Researcher: The starting design is a nanobody against a CAP domain-containing protein from Priestia.

Target sequence: MKSRSSKSKRIANSVTEYQSKKSRISKVSNSADFSFPHQSFQEQVVALVNVERKRPDIAPLMINLNLSKVANLKAADMRDNNYFSHYSPQYGTPFEMLKNFGGSYQYAAENIAAGYITPQAAFEGWKNSPSHYASMLNANYKYTGIGYVLGLESNRYKAYWVQLFKG

Starting nanobody: QVQLVESGGGLVQAGDSLRLSCAASGLTFSNYYMGWFRQAPGREREFVASINSDGSSPYGTDSVKGRFAISRDNAKNTMYLQMNSLKPEDTAVYYCAADRGDYGGGEESYWGQGTQVTVSS

Predicted starting complex, target first:
Amino acid sequence: MKSRSSKSKRIANSVTEYQSKKSRISKVSNSADFSFPHQSFQEQVVALVNVERKRPDIAPLMINLNLSKVANLKAADMRDNNYFSHYSPQYGTPFEMLKNFGGSYQYAAENIAAGYITPQAAFEGWKNSPSHYASMLNANYKYTGIGYVLGLESNRYKAYWVQLFKG
Amino acid sequence: QVQLVESGGGLVQAGDSLRLSCAASGLTFSNYYMGWFRQAPGREREFVASINSDGSSPYGTDSVKGRFAISRDNAKNTMYLQMNSLKPEDTAVYYCAADRGDYGGGEESYWGQGTQVTVSS
């Protein structure tokens, strides 16, 4: 049987939302086991994004730990359920996830990627995409979080990435 | 056929140094970002260090900054990890990774087979 794979890596267009009023904070029940294991790549990706923001004199993004936990939940959801899309069959849109898990925001965006295994490569993939790069430079965002999970043997992609932005 | 082959691992004592090498073949090495990952028993593989395609932007995580230095020699198709002041918590299998930042999903990413580093106290 012939297995066809058209791409080893994927990027979906960035999605954004503006709300005319502040989002209501929705508190999600937390267990003590909600952890974020790959924090070192988060530092590199955010540092690279902040270099890009410095050139047009835009304030740097600050890492928000809860936003990184939501981003990692999305990355794990894509890995575990074998899909690549801003829409989660389980959690809905990124903005539904943020309302349920991510705290209040006025502006938000999501960048996703799959197949890149190093933080520099994932960042460059997003930077070279106009819609993703625009989200990186949007001055309305103040916080970011990064999710990253390695693919399982059964997955099409070797890794899954999510960057969330909010302001 | 792409191959990434790590070497230079071994058993050492705390405070010692090791230099890992990753020899690459079957790819245009100068087009790839390169990285080192490590995996301790019972743990997920974790990122350690990376370097851009021409070697001008090395990066290491906070846990290894000041102790580990990544470099590459594009003429020899080889990446290196100089590991100084080794600690028992650095014990792991170390994996070479090759990757590209292409938009639209062109080129594959690759892992090496790994080399064991064991640091005794």
């Amino acid at each position: 049987m012939k297995s066809r794979s058209s791409k080893s890596k994927r990027i979906a267009n960035s999605v954004t939302e503006y709300q005319s009023k502040k989002s209501r904070i929705s508190k999600v029940s937390n267990s003590a086991d909600f952890s974020f294991p790959h924090q070192s790549f988060q530092e590199q990706v955010v540092a690279l994004v902040n270099v890009e923001r410095k050139r047009p004199d835009i304030a740097p993004l600050m890492i928000n730990l809860n936003l990184s936990k939501v981003a990692n939940l999305k990355a794990a959801d894509m890995r575990d359920n074998n899909y690549f899309s801003h829409y989660s069959p389980q959690y809905g849109t990124p903005f539904e996830m943020l309302k349920n898990f991510g705290g209040s925001y006025q502006y938000a965006a999501e960048n996703i990627a799959a197949g890149y295994i190093t933080p520099q490569a994932a960042f460059e993939g997003w930077k070279n995409s106009p819609s993703h790069y625009a989200s990186m430079l949007n001055a309305n965002y103040k916080y970011t979080g990064i999710g990253y999970v390695l693919g399982l043997e059964s997955n099409r992609y070797k890794a899954y990435w999510v960057q969330l932005f909010k302001g | 056929q792409v191959q990434l082959v790590e070497s230079g691992g071994g058993l050492v004592q705390a405070g010692d140094s090791l230099r890992l090498s990753c020899a690459a073949s079957g790819l245009t090495f100068s087009n790839y970002y390169m990285g080192w990952f490590r995996q301790a028993p019972g743990r997920e593989r974790e990122f350690v260090a990376s370097i851009n395609s021409d070697g001008s932007s090395p990066y290491g995580t906070d846990s290894v900054k000041g102790r580990f230095a990544i470099s590459r020699d594009n003429a020899k198709n080889t990446m290196y990890l100089q590991m100084n002041s080794l600690k028992p918590e650095d014990t792991a299998v170390y994996y070479c990774a090759a990757d590209r930042g292409d938009y639209g999903g062109g080129e594959e990413s690759y892992w090496g087979q790994g080399t064991q580093v064991t640091v005794s106290s």

How does it sit?

Modeller: Numbering each chain sequentially, the binder's CDR3 lies along target Lys7 to Lys9 and Gly115 to Thr118, forming salt bridges with target Lys9 and Lys158. CDR1 and CDR2 meet the target helices around Gln120 and Gln44, while framework side chains rest on target Ser40, Ile117 and Leu150. All structures and outcomes here are computed from models of the interface, not measured.

Researcher: The first trial combines p.Arg100Met and p.Ser109Phe in CDR3. Is this variant a stronger binder?

Modeller: No, it is predicted to be far weaker, with no reliable pose. Binder Arg100 had a backbone hydrogen bond to target Lys9, while Ser109 hydrogen-bonded to target Lys9, Gly115 and Lys158 and lay against Ile117. Phenylalanine lacks the hydroxyl and may crowd that spot, though either mutation could be responsible. The starting design remains the parent.

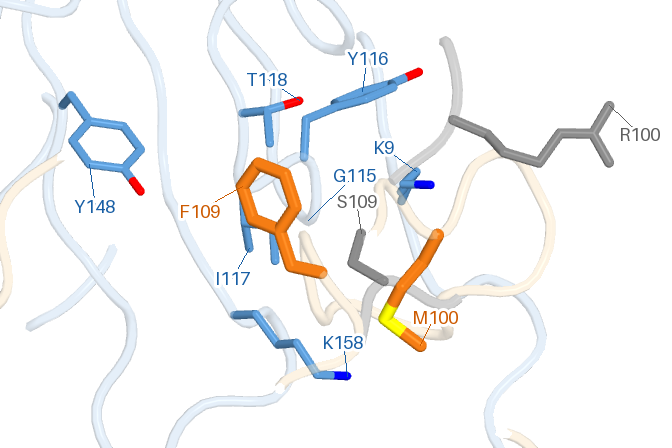
Binder p.Ser109Phe and p.Arg100Met laid onto the parent's pose near target Lys9, Ile117 and Lys158, with old side chains gray, new ones orange and target residues blue. In every panel, a dashed line is a polar contact in that particular model; the description keeps to bonds found in a majority of the models.

Researcher: Is p.Ser57Phe, in CDR2, bad news for binding?

Modeller: Yes, predicted binding suffers. Binder Ser57 only grazed target Gln120, so little direct contact is at stake, yet the variant finds no convincing placement. The contacts don't explain this, beyond suggesting that this parent accommodates the ring poorly.

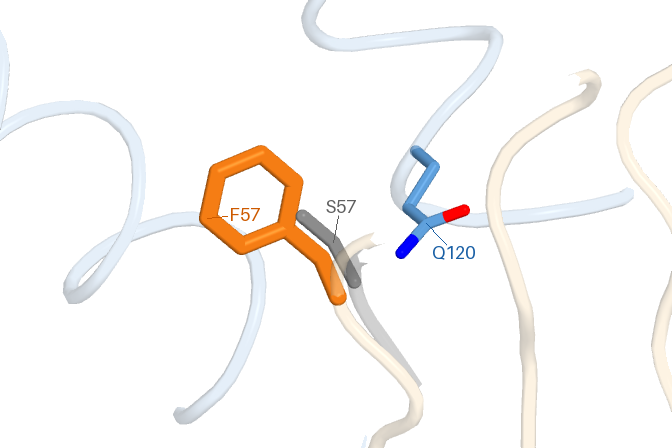
Binder p.Ser57Phe laid onto the parent's pose beside target Gln120.

Researcher: Does p.Tyr33Asp in CDR1, with p.Glu107Pro in CDR3, enhance binding?

Modeller: No, the pair sharply reduces predicted binding and leaves the pose uncertain. Binder Tyr33 rested on target Gln120, Ala121 and Glu124, so aspartate would bring negative charge near a glutamate. The backbone of binder Glu107 hydrogen-bonded to target Ser8 and Lys9, an arrangement proline could distort. Either might do the damage.

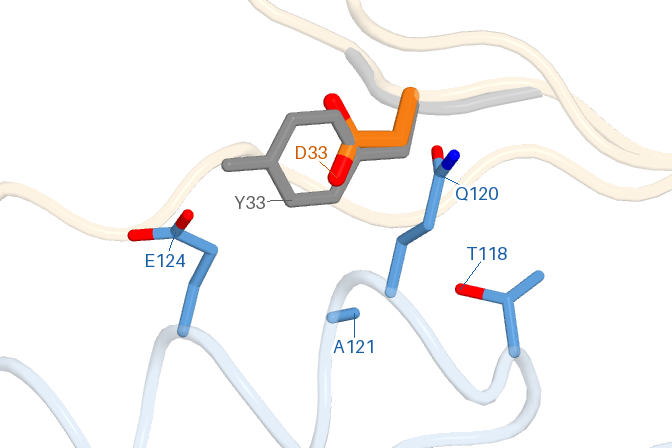
Binder p.Tyr33Asp laid onto the parent's pose near target Gln120, Ala121 and Glu124.

Researcher: Label p.Glu108Asp with p.Ser109Arg, both in CDR3, as gain, loss or neutral.

Modeller: A large predicted loss, without a dependable pose. Binder Glu108 touched target Ser8 and formed a salt bridge with Lys158, which the shorter aspartate may struggle to reach. Arginine at 109 would replace a small hydrogen-bonding residue with a long positive one between target lysines. Both explanations are plausible.

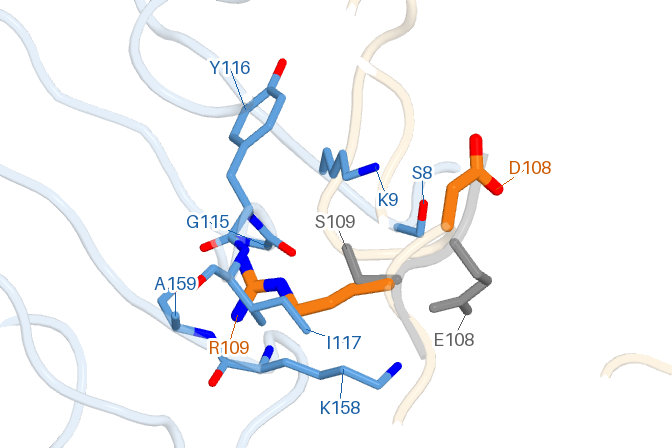
Binder p.Ser109Arg and p.Glu108Asp laid onto the parent's pose near target Ser8, Lys9 and Lys158.

Researcher: Does p.Tyr33Ile, in CDR1, represent an improvement in binding?

Modeller: Yes, a predicted improvement, and it becomes the parent. Binder Ile33 keeps the packing against target Gln120 and Ala121 but no longer reaches Glu124. Nearby, binder Asn52 gains a side-chain hydrogen bond to target Gln120. I infer that a compact hydrophobic group fits this helix face better than the long aromatic one.

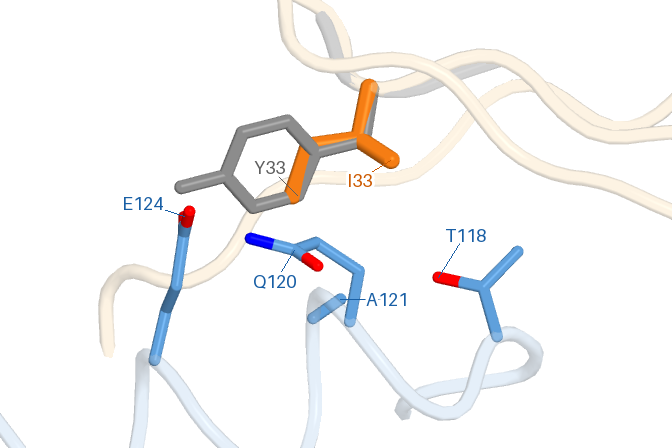
Binder p.Tyr33Ile with target Thr118, Gln120, Ala121 and Glu124.

Researcher: Do p.Ser50Leu and p.Tyr59Phe, in CDR2, make this a better binder?

Modeller: No, a much worse one in the prediction, which settles on no clear pose. Binder Ser50 hydrogen-bonded to target Gln44, while Tyr59 lay against target Glu43 and Gln44 and bonded to the latter's backbone. Both hydroxyls disappear, and leucine adds bulk. Lost bonding or crowding could matter, but the mutations aren't separated.

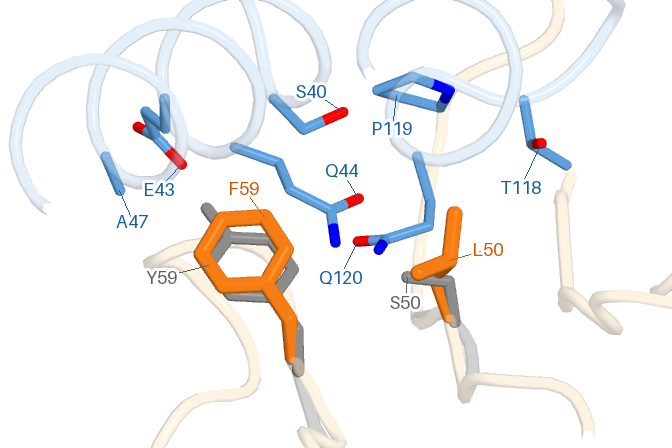
Binder p.Tyr59Phe and p.Ser50Leu laid onto the parent's pose near target Glu43, Gln44 and Gln120.

Researcher: Is the CDR3 variant p.Glu108Arg a stronger binder?

Modeller: No, it is predicted to be far weaker, and its placement is unreliable. Binder Glu108 sat against target Ser8 and paired with Lys158. Reversing its charge probably turns attraction into repulsion in a lysine-rich area. As a lone mutation, it shows that this position matters in its own right.

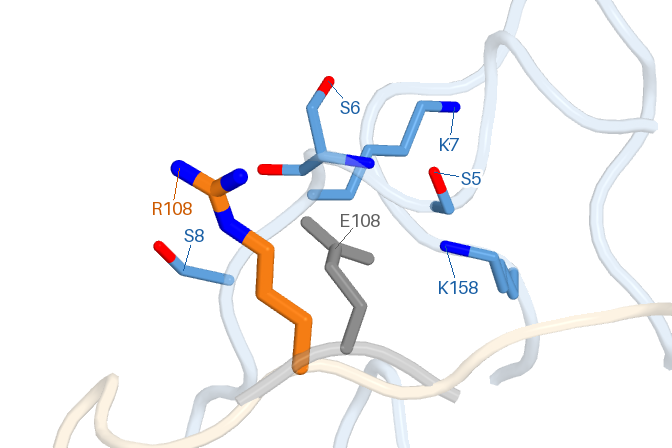
Binder p.Glu108Arg with target Lys7, Ser8 and Lys158.

Researcher: Are p.Ile33Thr in CDR1, plus p.Asp99Leu and p.Tyr103Asn in CDR3, bad news for binding?

Modeller: Yes, predicted binding suffers badly, and no trustworthy pose emerges. Binder Asp99 formed a salt bridge with target Lys9 and hydrogen bonds with the Ile117 and Thr118 backbone and the Thr118 side chain. Leucine's side chain can supply none of these, making it my main suspect. However, the other mutations also shrink side chains that packed on the target, Ile33 on Gln120 and Ala121, and Tyr103 on Ile11.

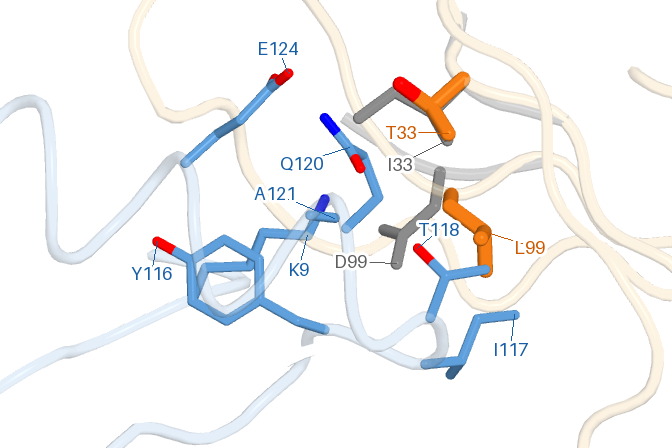
Binder p.Asp99Leu and p.Ile33Thr laid onto the parent's pose near target Lys9, Ile117, Thr118 and Gln120.

Researcher: Does p.Asn31Arg in CDR1, with p.Asn52Ser and p.Tyr59Ile in CDR2, enhance binding?

Modeller: Yes, it greatly enhances predicted binding, and all three enter the parent. Binder position 31 has no lasting contact either way, and Ser52 only brushes target Gln120, to which Asn52 bonded. Binder Ile59 gives up tyrosine's hydrogen bond and packs against target Gln44 and Gln120.

The pose shifts. The backbones of binder Ser57 and Gly60 now bond to target Gln120 and Gln44 respectively, and binder Tyr103 meets target Asn128. Binder Phe47 leaves target Ser40, and binder Ser50 releases target Gln44. Smaller CDR2 side chains may let the backbone nestle closer, though no single mutation can take the credit.

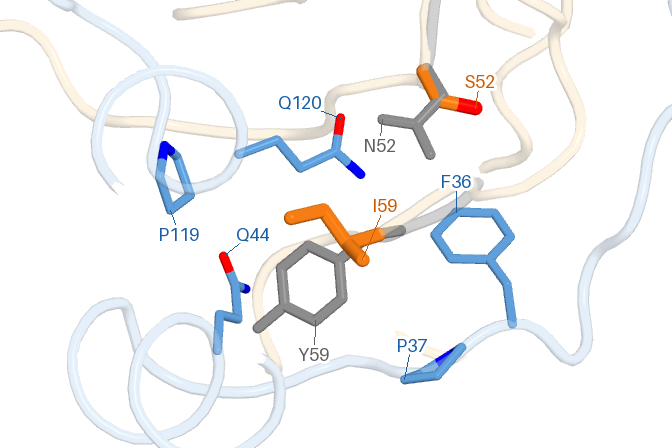
Binder p.Tyr59Ile and p.Asn52Ser near target Gln44, Pro119 and Gln120, with the old binder laid onto the new pose.

Researcher: Label p.Ser52His in CDR2 with p.Asp99Met in CDR3 as gain, loss or neutral.

Modeller: A large predicted loss, with the pose unresolved. Binder Asp99 still hydrogen-bonded to target Ile117 and Thr118, and methionine, like leucine, is a poor substitute for a carboxylate there. Histidine at 52 could also crowd target Gln120, which serine scarcely reached, so the blame may be shared.

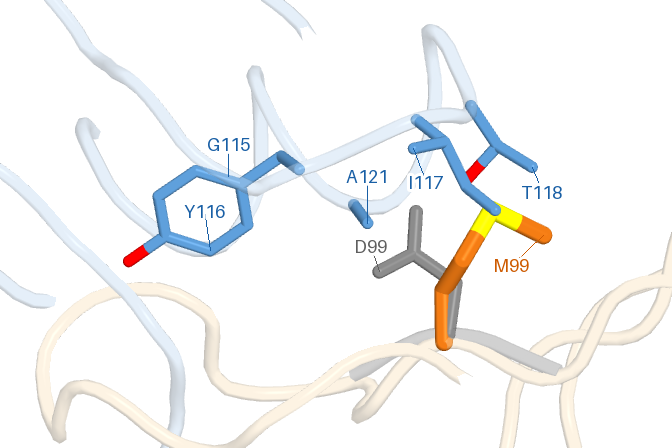
Binder p.Asp99Met laid onto the parent's pose near target Tyr116, Ile117 and Thr118.

Researcher: Does p.Arg100Lys, in CDR3, represent an improvement?

Modeller: No, a predicted regression. Binder Arg100 only skimmed target Tyr116 and Ala121. Lys100 keeps the charge and makes a backbone hydrogen bond to target Lys9, while binder Glu108 gains contact with target Ser8. These additions don't account for the decline, so extra contacts alone are a poor guide.

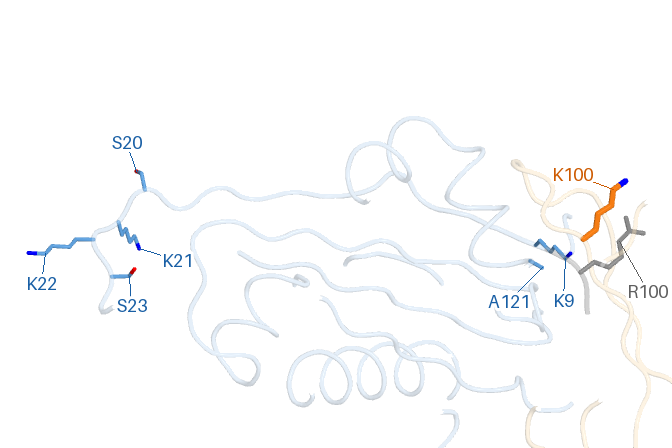
Binder p.Arg100Lys with target Lys9, Ser20 to Ser23 and Ala121.

Researcher: Does p.Asp102Ser, in CDR3, make this a better binder?

Modeller: No, a worse one in the prediction. The backbone of binder Asp102 hydrogen-bonded to target Tyr116, which serine hardly touches. The pose moves, and binder Tyr103 loses its packing on target Asn128 and Ser129. Aspartate may help hold the loop in a shape that presents both contacts.

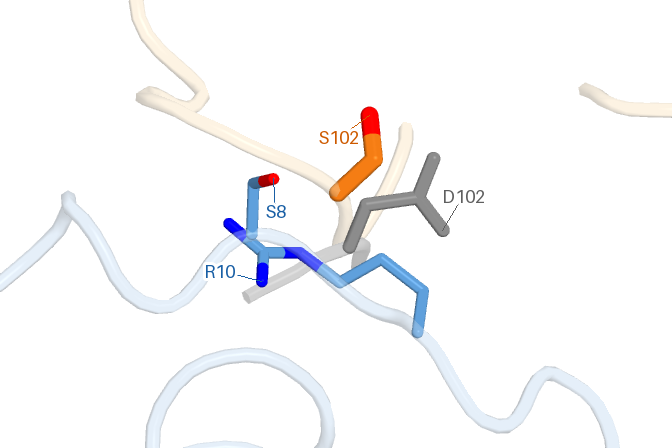
Binder p.Asp102Ser near target Ser8 and Arg10, with the old binder laid onto the new pose.

Researcher: Is the variant with p.Ser56Asp in CDR2 and p.Gly105Ser in CDR3 a stronger binder?

Modeller: No, it is predicted to be weaker. Binder position 56 has no persistent contact before or after. Binder Gly105 made a backbone hydrogen bond to target Tyr18 that serine lacks, and the bond from binder Asp102 to target Tyr116 also goes. The loop may need glycine's flexibility, though an effect of the added charge isn't excluded.

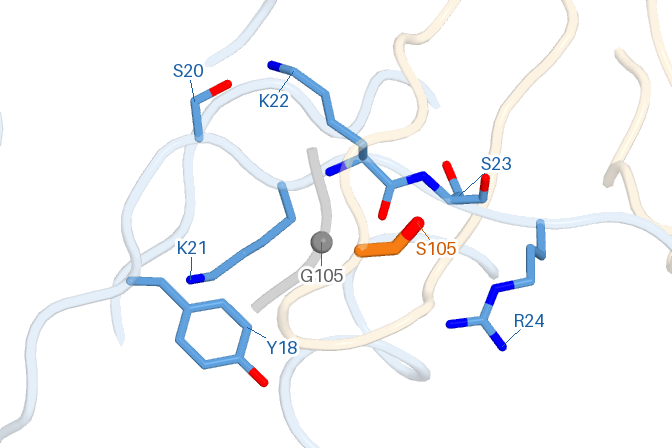
Binder p.Gly105Ser with target Tyr18 and Ser20 to Arg24.

Researcher: Are p.Ser56Thr and p.Ser57Phe, in CDR2, bad news for binding?

Modeller: No, good news: predicted binding rises, and both join the parent. Binder Thr56 stays clear of the target. Phe57 retains the backbone bond to target Gln120 and lays its ring on the hydrophobic Ala47 and Leu48. As the pose shifts, binder Phe37 reaches target Ile117, binder Ile59 reaches target Val45, and binder Ser50 bonds to target Gln120. Binder Trp111 leaves target Leu150 and Lys158.

Phenylalanine alone at 57 lowered predicted binding in the starting design, so its value seems to depend on context, whether the intervening mutations or Thr56.

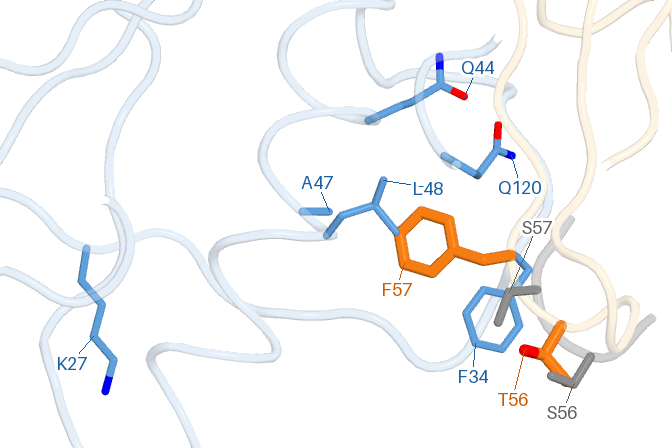
Binder p.Ser57Phe and p.Ser56Thr with target Gln44, Ala47, Leu48 and Gln120.

Researcher: Do p.Asp102Trp, p.Tyr103Leu and p.Gly105Asn, all in CDR3, enhance binding?

Modeller: No, they reduce predicted binding. Binder Trp102 trades the backbone bond to target Tyr116 for packing on Glu124, Gly125 and Asn128. Leu103 loses tyrosine's hold on target Asn128 and Ser129, and position 105 makes only glancing contact either way. The binder shifts, picking up target Ser40 and Leu150 but loosening CDR2 from target Val45, Ala47 and Gln120. The new packing apparently fails to compensate.

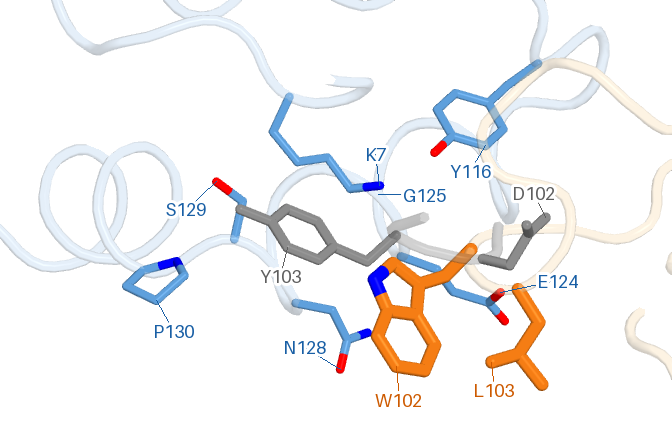
Binder p.Asp102Trp and p.Tyr103Leu with target Tyr116, Glu124, Asn128 and Ser129.

Researcher: Label p.Ser50Ala in CDR2 with p.Gly101Pro in CDR3 as gain, loss or neutral.

Modeller: A large predicted loss, lacking a credible pose. Binder Ser50 touched target Thr118 and bonded to Gln120 through both backbone and side chain, and alanine drops the hydroxyl. Binder Gly101 bonded backbone to backbone with target Gly125, a close approach that proline's rigid ring could disrupt. Either could be the cause.

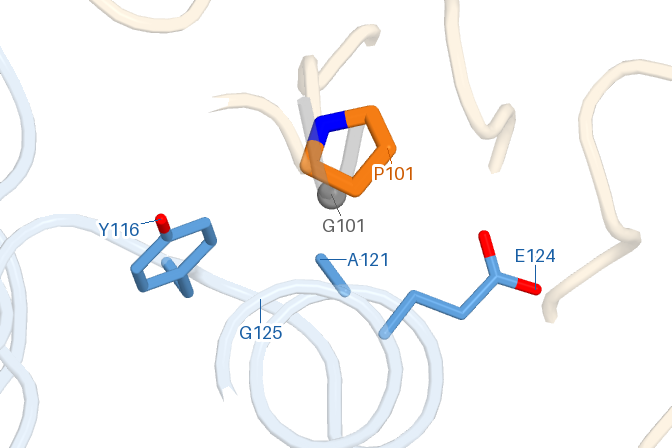
Binder p.Gly101Pro with target Tyr116, Ala121, Glu124 and Gly125.

Researcher: Which design is best overall?

Modeller: The one carrying p.Asn31Arg, p.Tyr33Ile, p.Asn52Ser, p.Ser56Thr, p.Ser57Phe and p.Tyr59Ile. It is predicted to bind far better than the start, with a confidently modelled interface.

Final nanobody: QVQLVESGGGLVQAGDSLRLSCAASGLTFSRYIMGWFRQAPGREREFVASISSDGTFPIGTDSVKGRFAISRDNAKNTMYLQMNSLKPEDTAVYYCAADRGDYGGGEESYWGQGTQVTVSS

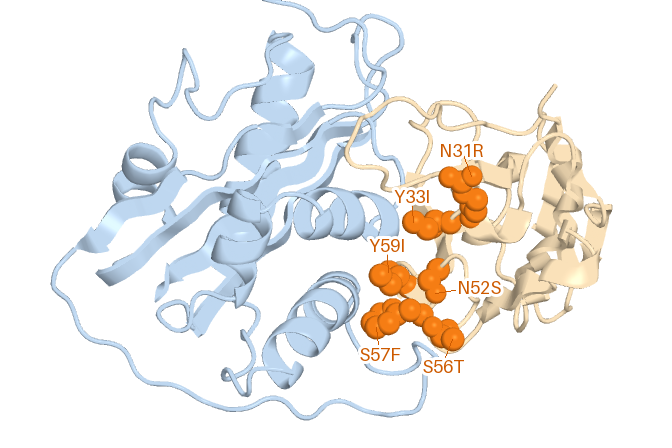
The whole final complex, with the target pale blue, the binder pale orange and side chains that differ from the start as orange spheres.

Researcher: What does this target want from a binder?

Modeller: The predictions favor hydrophobic packing on its helices: binder Ile33 against target Ala121, Ile59 against target Phe41, Val45 and Pro119, and, in this context, Phe57 against target Ala47 and Leu48. Small serines at binder 50 and 52 suit the area around target Gln120, while framework Phe37, Phe47 and Trp111 cover target Leu150, Pro119 and Ile117.

They also favor the original CDR3: acidic Asp99 for target Lys9, Ile117 and Thr118, Glu108 for target Lys158, Asp102 beside target Tyr116, aromatic Tyr103 on target Asn128, and small Gly101, Gly105 and Ser109. They argue against positive charge at binder 108, lysine at 100 and serine at 102. More tentatively, since these came in combinations, they disfavor hydrophobic replacements at 99, bulk at 50, 52 or 109, and proline at 101 or 107.